Fitting a nanobody to a bacterial ParB/Sulfiredoxin domain

The target was a bacterial ParB/Sulfiredoxin domain-containing protein: MEQKYQIGTISGKIIWDVEKIQKDISQYVIKEYNTFQLLEENPFYGNEQYAMSTDISIPLIVVELKKGKEKLIDGNHRLFKANKSGHKTIAAHYLSEEEHKKYIVEYDEKLYEKIVEEF

The starting binder was a 125-residue nanobody: QVQLVESGGGSVQAGGSLRLSCAASGSTSNIQMLGWFRQAPGKEREGVAALYIVSGRTYYANSVKGRFTVSLDNAKNTVYLQMNSLKPEDTALYYCAALVYSDNGGRIFRLEWYWGQGTQVTVSA

Co-folded model of the target and the binder:
Amino acid sequence: MEQKYQIGTISGKIIWDVEKIQKDISQYVIKEYNTFQLLEENPFYGNEQYAMSTDISIPLIVVELKKGKEKLIDGNHRLFKANKSGHKTIAAHYLSEEEHKKYIVEYDEKLYEKIVEEF
Amino acid sequence: QVQLVESGGGSVQAGGSLRLSCAASGSTSNIQMLGWFRQAPGKEREGVAALYIVSGRTYYANSVKGRFTVSLDNAKNTVYLQMNSLKPEDTALYYCAALVYSDNGGRIFRLEWYWGQGTQVTVSA
Repeated sequence: MEQKYQIGTISGKIIWDVEKIQKDISQYVIKEYNTFQLLEENPFYGNEQYAMSTDISIPLIVVELKKGKEKLIDGNHRLFKANKSGHKTIAAHYLSEEEHKKYIVEYDEKLYEKIVEEF
Repeated sequence: QVQLVESGGGSVQAGGSLRLSCAASGSTSNIQMLGWFRQAPGKEREGVAALYIVSGRTYYANSVKGRFTVSLDNAKNTVYLQMNSLKPEDTALYYCAALVYSDNGGRIFRLEWYWGQGTQVTVSA
């Protein structure tokens, strides 16, 4: 099953092909994040029961939308579990603005910039 | 899963004001964005104003900046559009819209649009 992640604004959506990122994942540095702060910035909207069955040892994926603005695009369930289980930090692969754009489905520069400004 | 009910539309003379309301009910915890679109006869629907729930950031179309204000009453799950200095070109059917995350069992987060039925705003010269 192909995995994708979406964000959206009044102007449209950005859709990442997360399965494609995972195939390349070893290319991208790992950073440590404060679990509580990351969850505050990326609220959980998923199924909590399912989240508690996930493997928090697998790093998350965070992308730089623009300078100073990051977004969690994979591991929302793992982040929820880690926070609920009292883990203070969690690891994530980090993709810079240049790096993550090649994984956007039907990338459009003008739409991307508009959505990121509105988001 | 989410129901949106608009109110506050009507007729007003140019220069006047109206305040639209949109009450959200149902599964509202997953709402990412609440906002307003409008559609005049023969034109494409356009985004007017929006509020992003987590960040609190707002969006306004250039044609309404400085005249319209979007706000949220969290306790009532109600978004408002205050429309001041109305012009005849603001005449349209105004729709409340929500962008909502669907939980589909864990692997894919989908965003879905939910729409109200619309409320008419008419601005006479």

Residues are numbered sequentially along each chain, not by an antibody scheme. All structures and binding outcomes here were computed, and none was measured.

The site centred on the target's N-terminal stretch from Y5 to K13, much of it strand. The binder's CDR3 lay along it and reached the target's Y45–N47 loop and helical H77. CDR2 met target I10, P43 and the C-terminal residues E117–F119, while CDR1 touched target G8 and Y45.

The first mutant was R57N/D103E/I108M. In CDR2, R57 had formed a salt bridge with target E117 and hydrogen bonds to the E117 and F119 backbone. In CDR3, D103 had met target G46 and the N47 backbone, and I108 had rested on target M1. Predicted binding went up, and this became the running best. N57 kept only the F119 bond, M108 still touched M1, and binder A50 lost target I10. E103 added a hydrogen bond to target H77. Glutamate's extra carbon plausibly supplied the reach, though the three mutations share the credit.

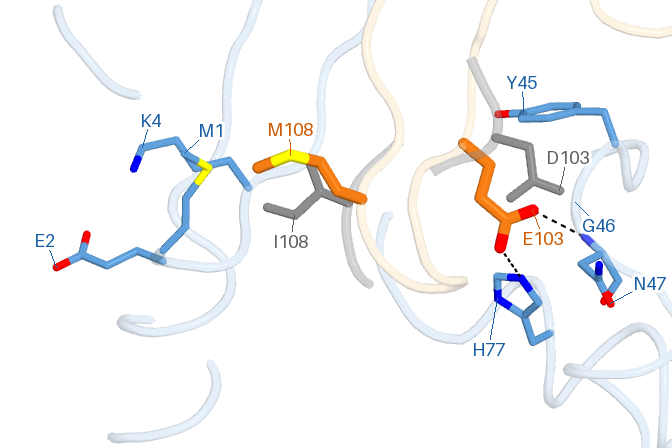
D103E and I108M near target M1, G46, N47 and H77, with old side chains gray, new ones orange and target residues blue. Here and below, any dashes link polar atoms that lie close in one sampled model; the discussion ignores those that don't recur across predictions.

Consider Y52K/V54T/E103H. In CDR2, Y52 had lain against target T9 and E118 and bonded to the I10 backbone, and V54 had touched target P43. E103 had linked target N47 and H77. The combination worsened predicted binding greatly, leaving no reliable pose to inspect. Removing a ring and a carboxylate while making position 54 more polar may have disturbed too many footholds.

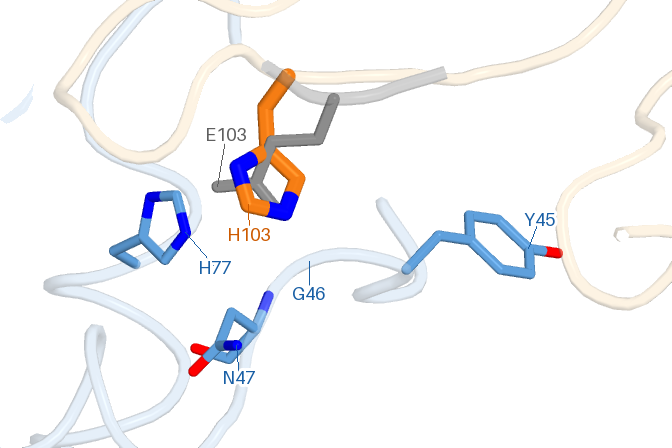
E103H beside target Y45, G46, N47 and H77.

In Q32N/V54K/Y101M, CDR1's Q32 had only grazed target F119, V54 had sat on P43, and CDR3's Y101 had contacted target Y45 and the Q6 backbone. The modelled complex was much weaker, and its arrangement was uncertain. Methionine lacks tyrosine's ring and hydroxyl, and lysine seems a poor partner for proline, so either could have contributed.

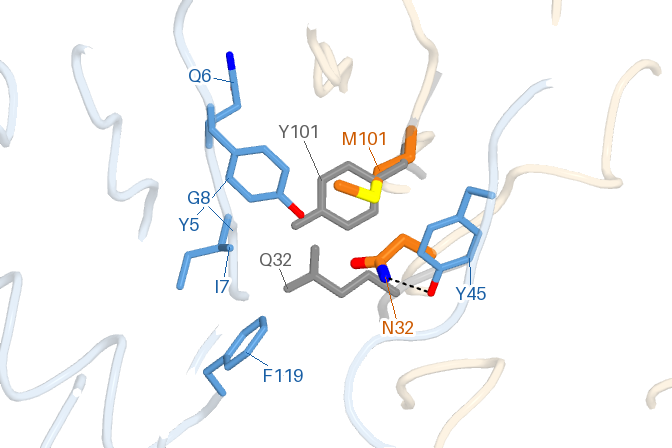
Y101M and Q32N with target Y5, Q6, Y45 and F119.

Y52K/N57K/E103Y replaced the tyrosine over target T9, the asparagine bonded to target F119 and the glutamate at target H77. It looked like a far worse binder than the running best in the prediction, and found no convincing placement. Like the earlier Y52K mutant, it also gave up E103, so the two effects could not be separated.

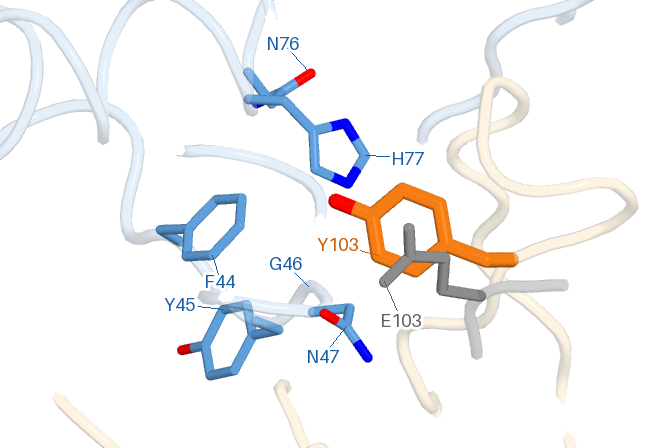
E103Y among target Y45, G46, N47 and H77.

Next came Y59M/L99S/G106Q. CDR2's Y59 had touched target I10. In CDR3, L99 had covered target G8, and G106 had bonded to target H77 through its backbone. Computed binding dropped sharply. M59 reached both I10 and E118, but S99 and Q106 made no lasting contact. Backbone hydrogen bonds from binder Y101 to target Q6 and from binder L111 to target K13 also vanished. Shrinking the leucine or stiffening the glycine may have shifted CDR3 along the target.

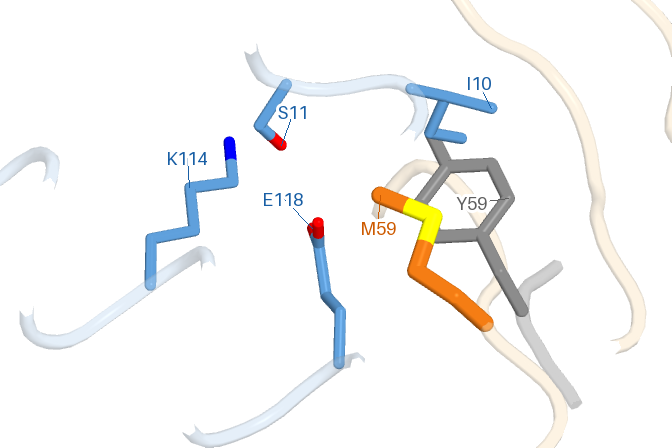
Y59M next to target I10, K114 and E118.

Y52S/L99R/Y101P altered the side chains that had covered target T9, G8 and Y45, respectively. It lowered expected binding steeply, and no trustworthy complex emerged. It removed two rings, put a charge where leucine had packed and introduced a backbone-constraining proline, any of which might have been enough.

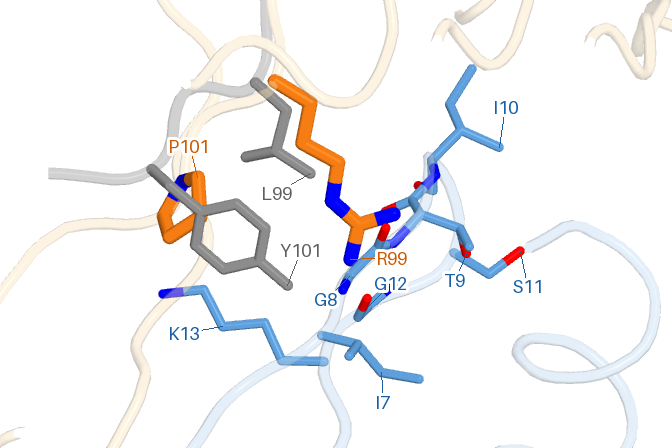
Y101P and L99R, laid onto the earlier design's pose, along target I7 through K13.

V54L/L99F enlarged two hydrophobic residues, which had rested on target P43 and G8. With these introduced, the predicted complex was far weaker and had no well-defined pose. Both positions stayed nonpolar, suggesting that at least one was sensitive to size or shape.

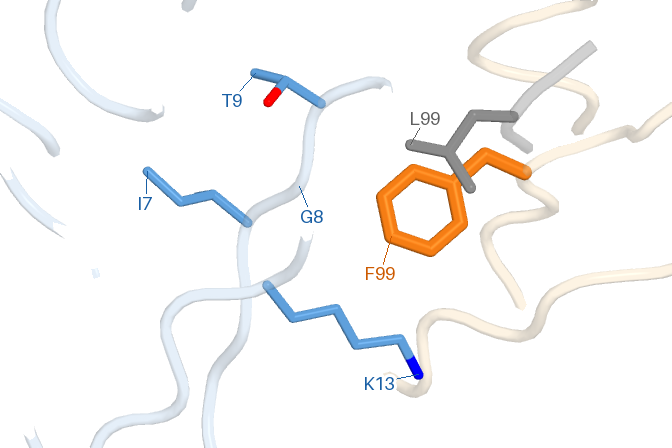
L99F near target I7, G8, T9 and K13.

In Y52M/S102T/N104D, Y52 had contacted target T9, I10 and E118, whereas CDR3's S102 and N104 had no consistent partners. The mutant looked like a better binder in the model and became the running best. M52 lay against target T9 and F119, binder M33 gained T9, and binder A50 regained I10. Flexible methionine may have let this patch settle closer, despite the lost hydrogen bond. T102 and D104 stayed off the target, but could have influenced the loop's shape.

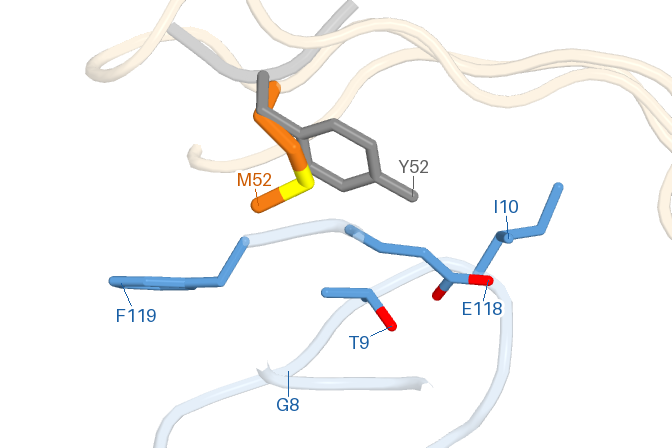
Y52M with target T9, I10, E118 and F119.

Q32N/Y101I changed two residues that had both touched target Y45, with Y101 also meeting target Y5. Predicted binding fell far below the running best, and the binder's position became uncertain. Isoleucine probably could not replace a ring spanning two tyrosines, although the shorter N32 may have hurt too.

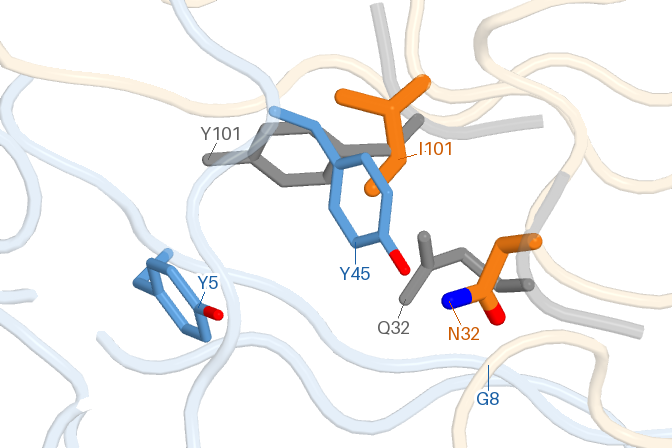
Y101I and Q32N beside target Y5, G8 and Y45.

Take V54G/Y59H, where V54 had leaned on target P43 and Y59 on target I10 and E118. The pair worsened computed binding. H59 kept both contacts and added a hydrogen bond to E118, but G54 had no stable contact. Binder Q32 lost target Y45, and binder S55 lost its bond to the target F119 backbone. Removing the valine may have loosened CDR2 more than the new bond could offset.

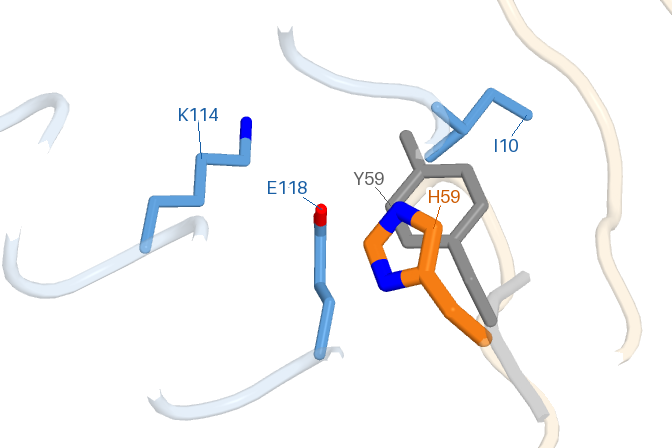
Y59H near target I10, K114 and E118.

In S55W/L111D/W113S, S55 had bonded to the target F119 backbone. CDR3's L111 had lain on target Q6 and I7, with backbone bonds to Q6 and K13, while W113 had brushed target T9, I10 and K13. The modelled complex became much weaker, with no dependable pose. A carboxylate against I7 is one likely problem, and a bulky tryptophan in serine's place is another.

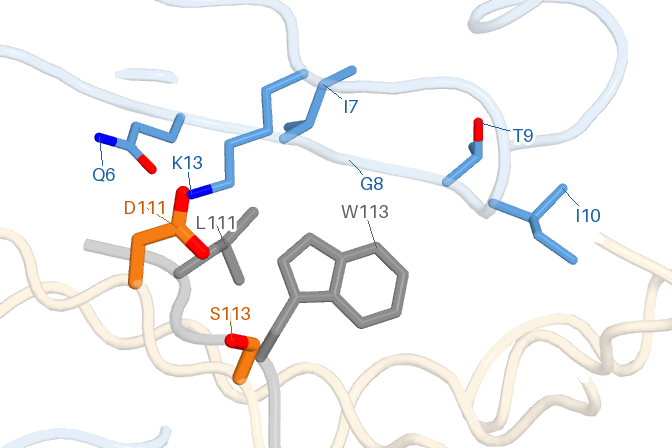
L111D and W113S, laid onto the earlier design's pose, by target Q6, I7, T9, I10 and K13.

M52F/V54G replaced the methionine on target T9 and F119 and the valine on target P43. It was predicted to be a far worse binder, and could not be placed with confidence. V54G had kept a pose when paired with Y59H, which casts some suspicion on F52. Tyrosine had fitted there earlier, however, so ring size alone is an unlikely explanation.

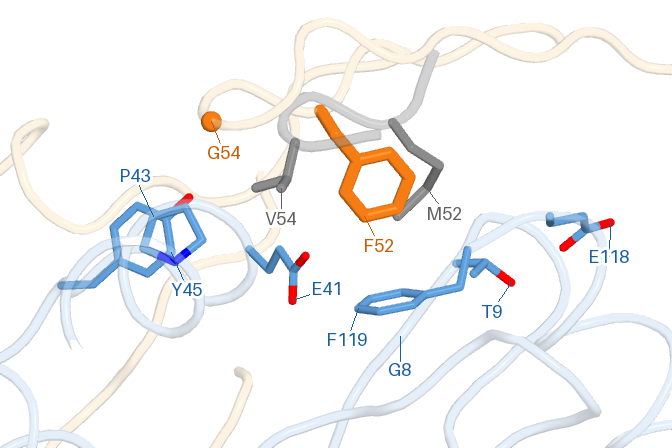
M52F and V54G with target T9, P43, E118 and F119.

Y59S/F109Y changed the tyrosine on target I10 and E118 and a CDR3 phenylalanine on target H77. Expected binding rose, making this the running best. S59 kept only E118, and Y109 now rested on target Y5. The contacts do not clearly explain the gain, but position 59 evidently did not need a large side chain.

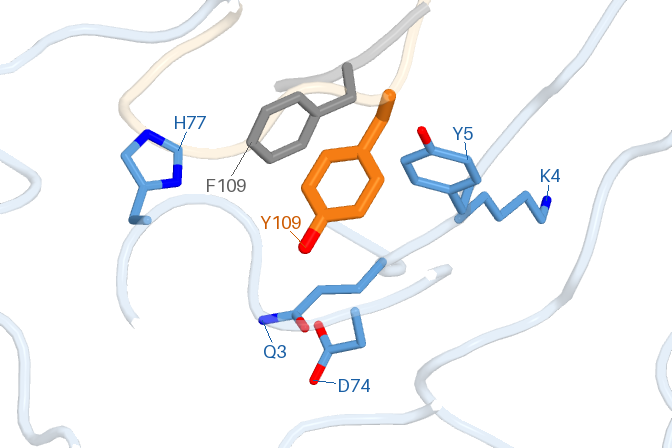
F109Y near target K4, Y5, D74 and H77.

Consider S29L/A50V/Y109D. CDR1's S29 had skimmed target Y45, CDR2's A50 had touched target I10, and Y109 had met target Y5. Together they reduced predicted binding markedly. L29 and V50 kept the same partners, while D109 only grazed target K4 and Q6. Binder S59 lost target E118, and binder Y101 lost target Y45. Losing the ring at 109 is a plausible cause, as is crowding by V50.

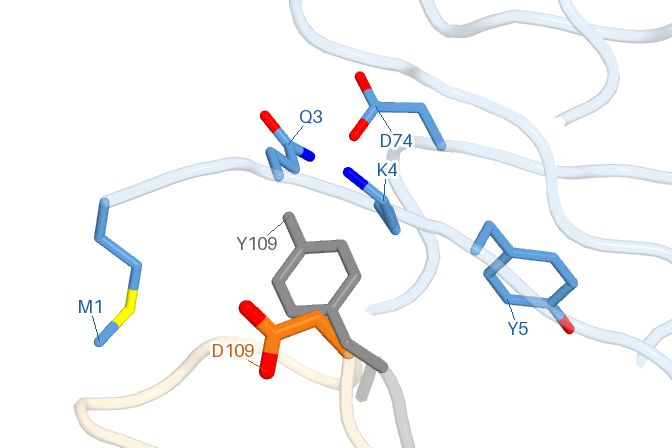
Y109D beside target Q3, K4, Y5 and D74.

N57R/M108I restored two starting residues. N57 had bonded to the target F119 backbone, and M108 had lightly touched target K4 and H77. The computed complex was weaker than the running best. I108 made no persistent contact. R57 lay against target E118 without recovering its E117 salt bridge, and came close to target K69, whose positive charge may have repelled it.

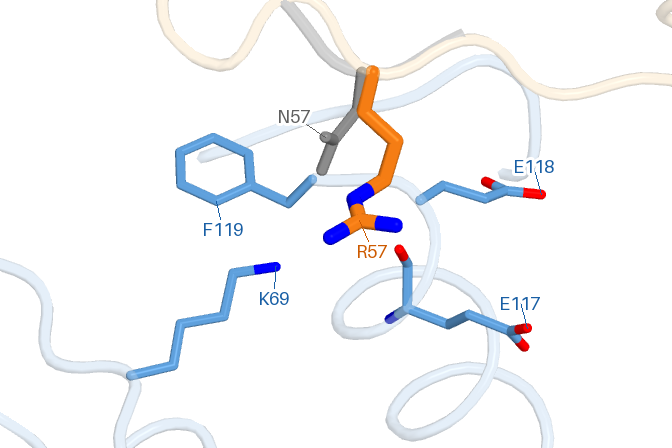
N57R among target K69, E117, E118 and F119.

The best design overall therefore carried Y52M/R57N/Y59S/S102T/D103E/N104D/I108M/F109Y. It had a confidently modelled interface and was predicted to bind far better than the start.

Its sequence was: QVQLVESGGGSVQAGGSLRLSCAASGSTSNIQMLGWFRQAPGKEREGVAALMIVSGNTSYANSVKGRFTVSLDNAKNTVYLQMNSLKPEDTALYYCAALVYTEDGGRMYRLEWYWGQGTQVTVSA

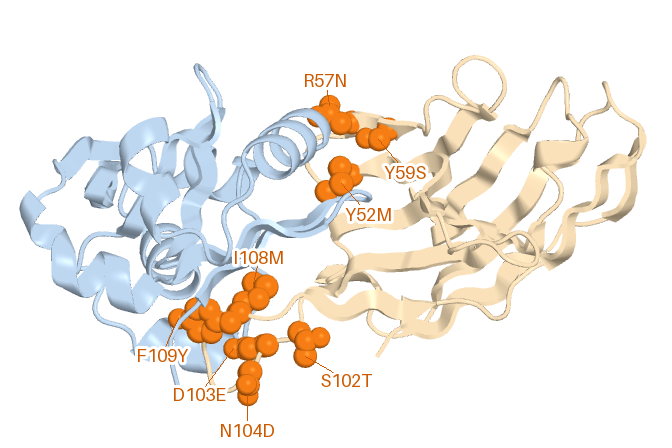
The whole final complex, with the target pale blue, the binder pale orange and side chains that differ from the start as orange spheres.

No mutation was tested alone, so what this target wants has to be inferred from combinations. In CDR3, the predictions favored leucines at 99 and 111 against the target's Q6–T9 stretch, and tyrosine at 101 to meet target Y5, Q6 and Y45. They also favored an aromatic ring at 109 by target Y5, with glutamate at 103 and glycine at 106 bonding to target H77.

Around target T9 and I10, they favored nonpolar packing from binder M33, F37, A50 and M52. The rest of CDR2 did best with valine at 54 on target P43, neutral asparagine at 57 by the F119 backbone and serine at 59 beside E118. The predictions argued against putting charges at 52, 54, 99, 109 or 111, against a positive residue at 57 near target K69, and against resizing V54 or L99 or giving up the ring at 101.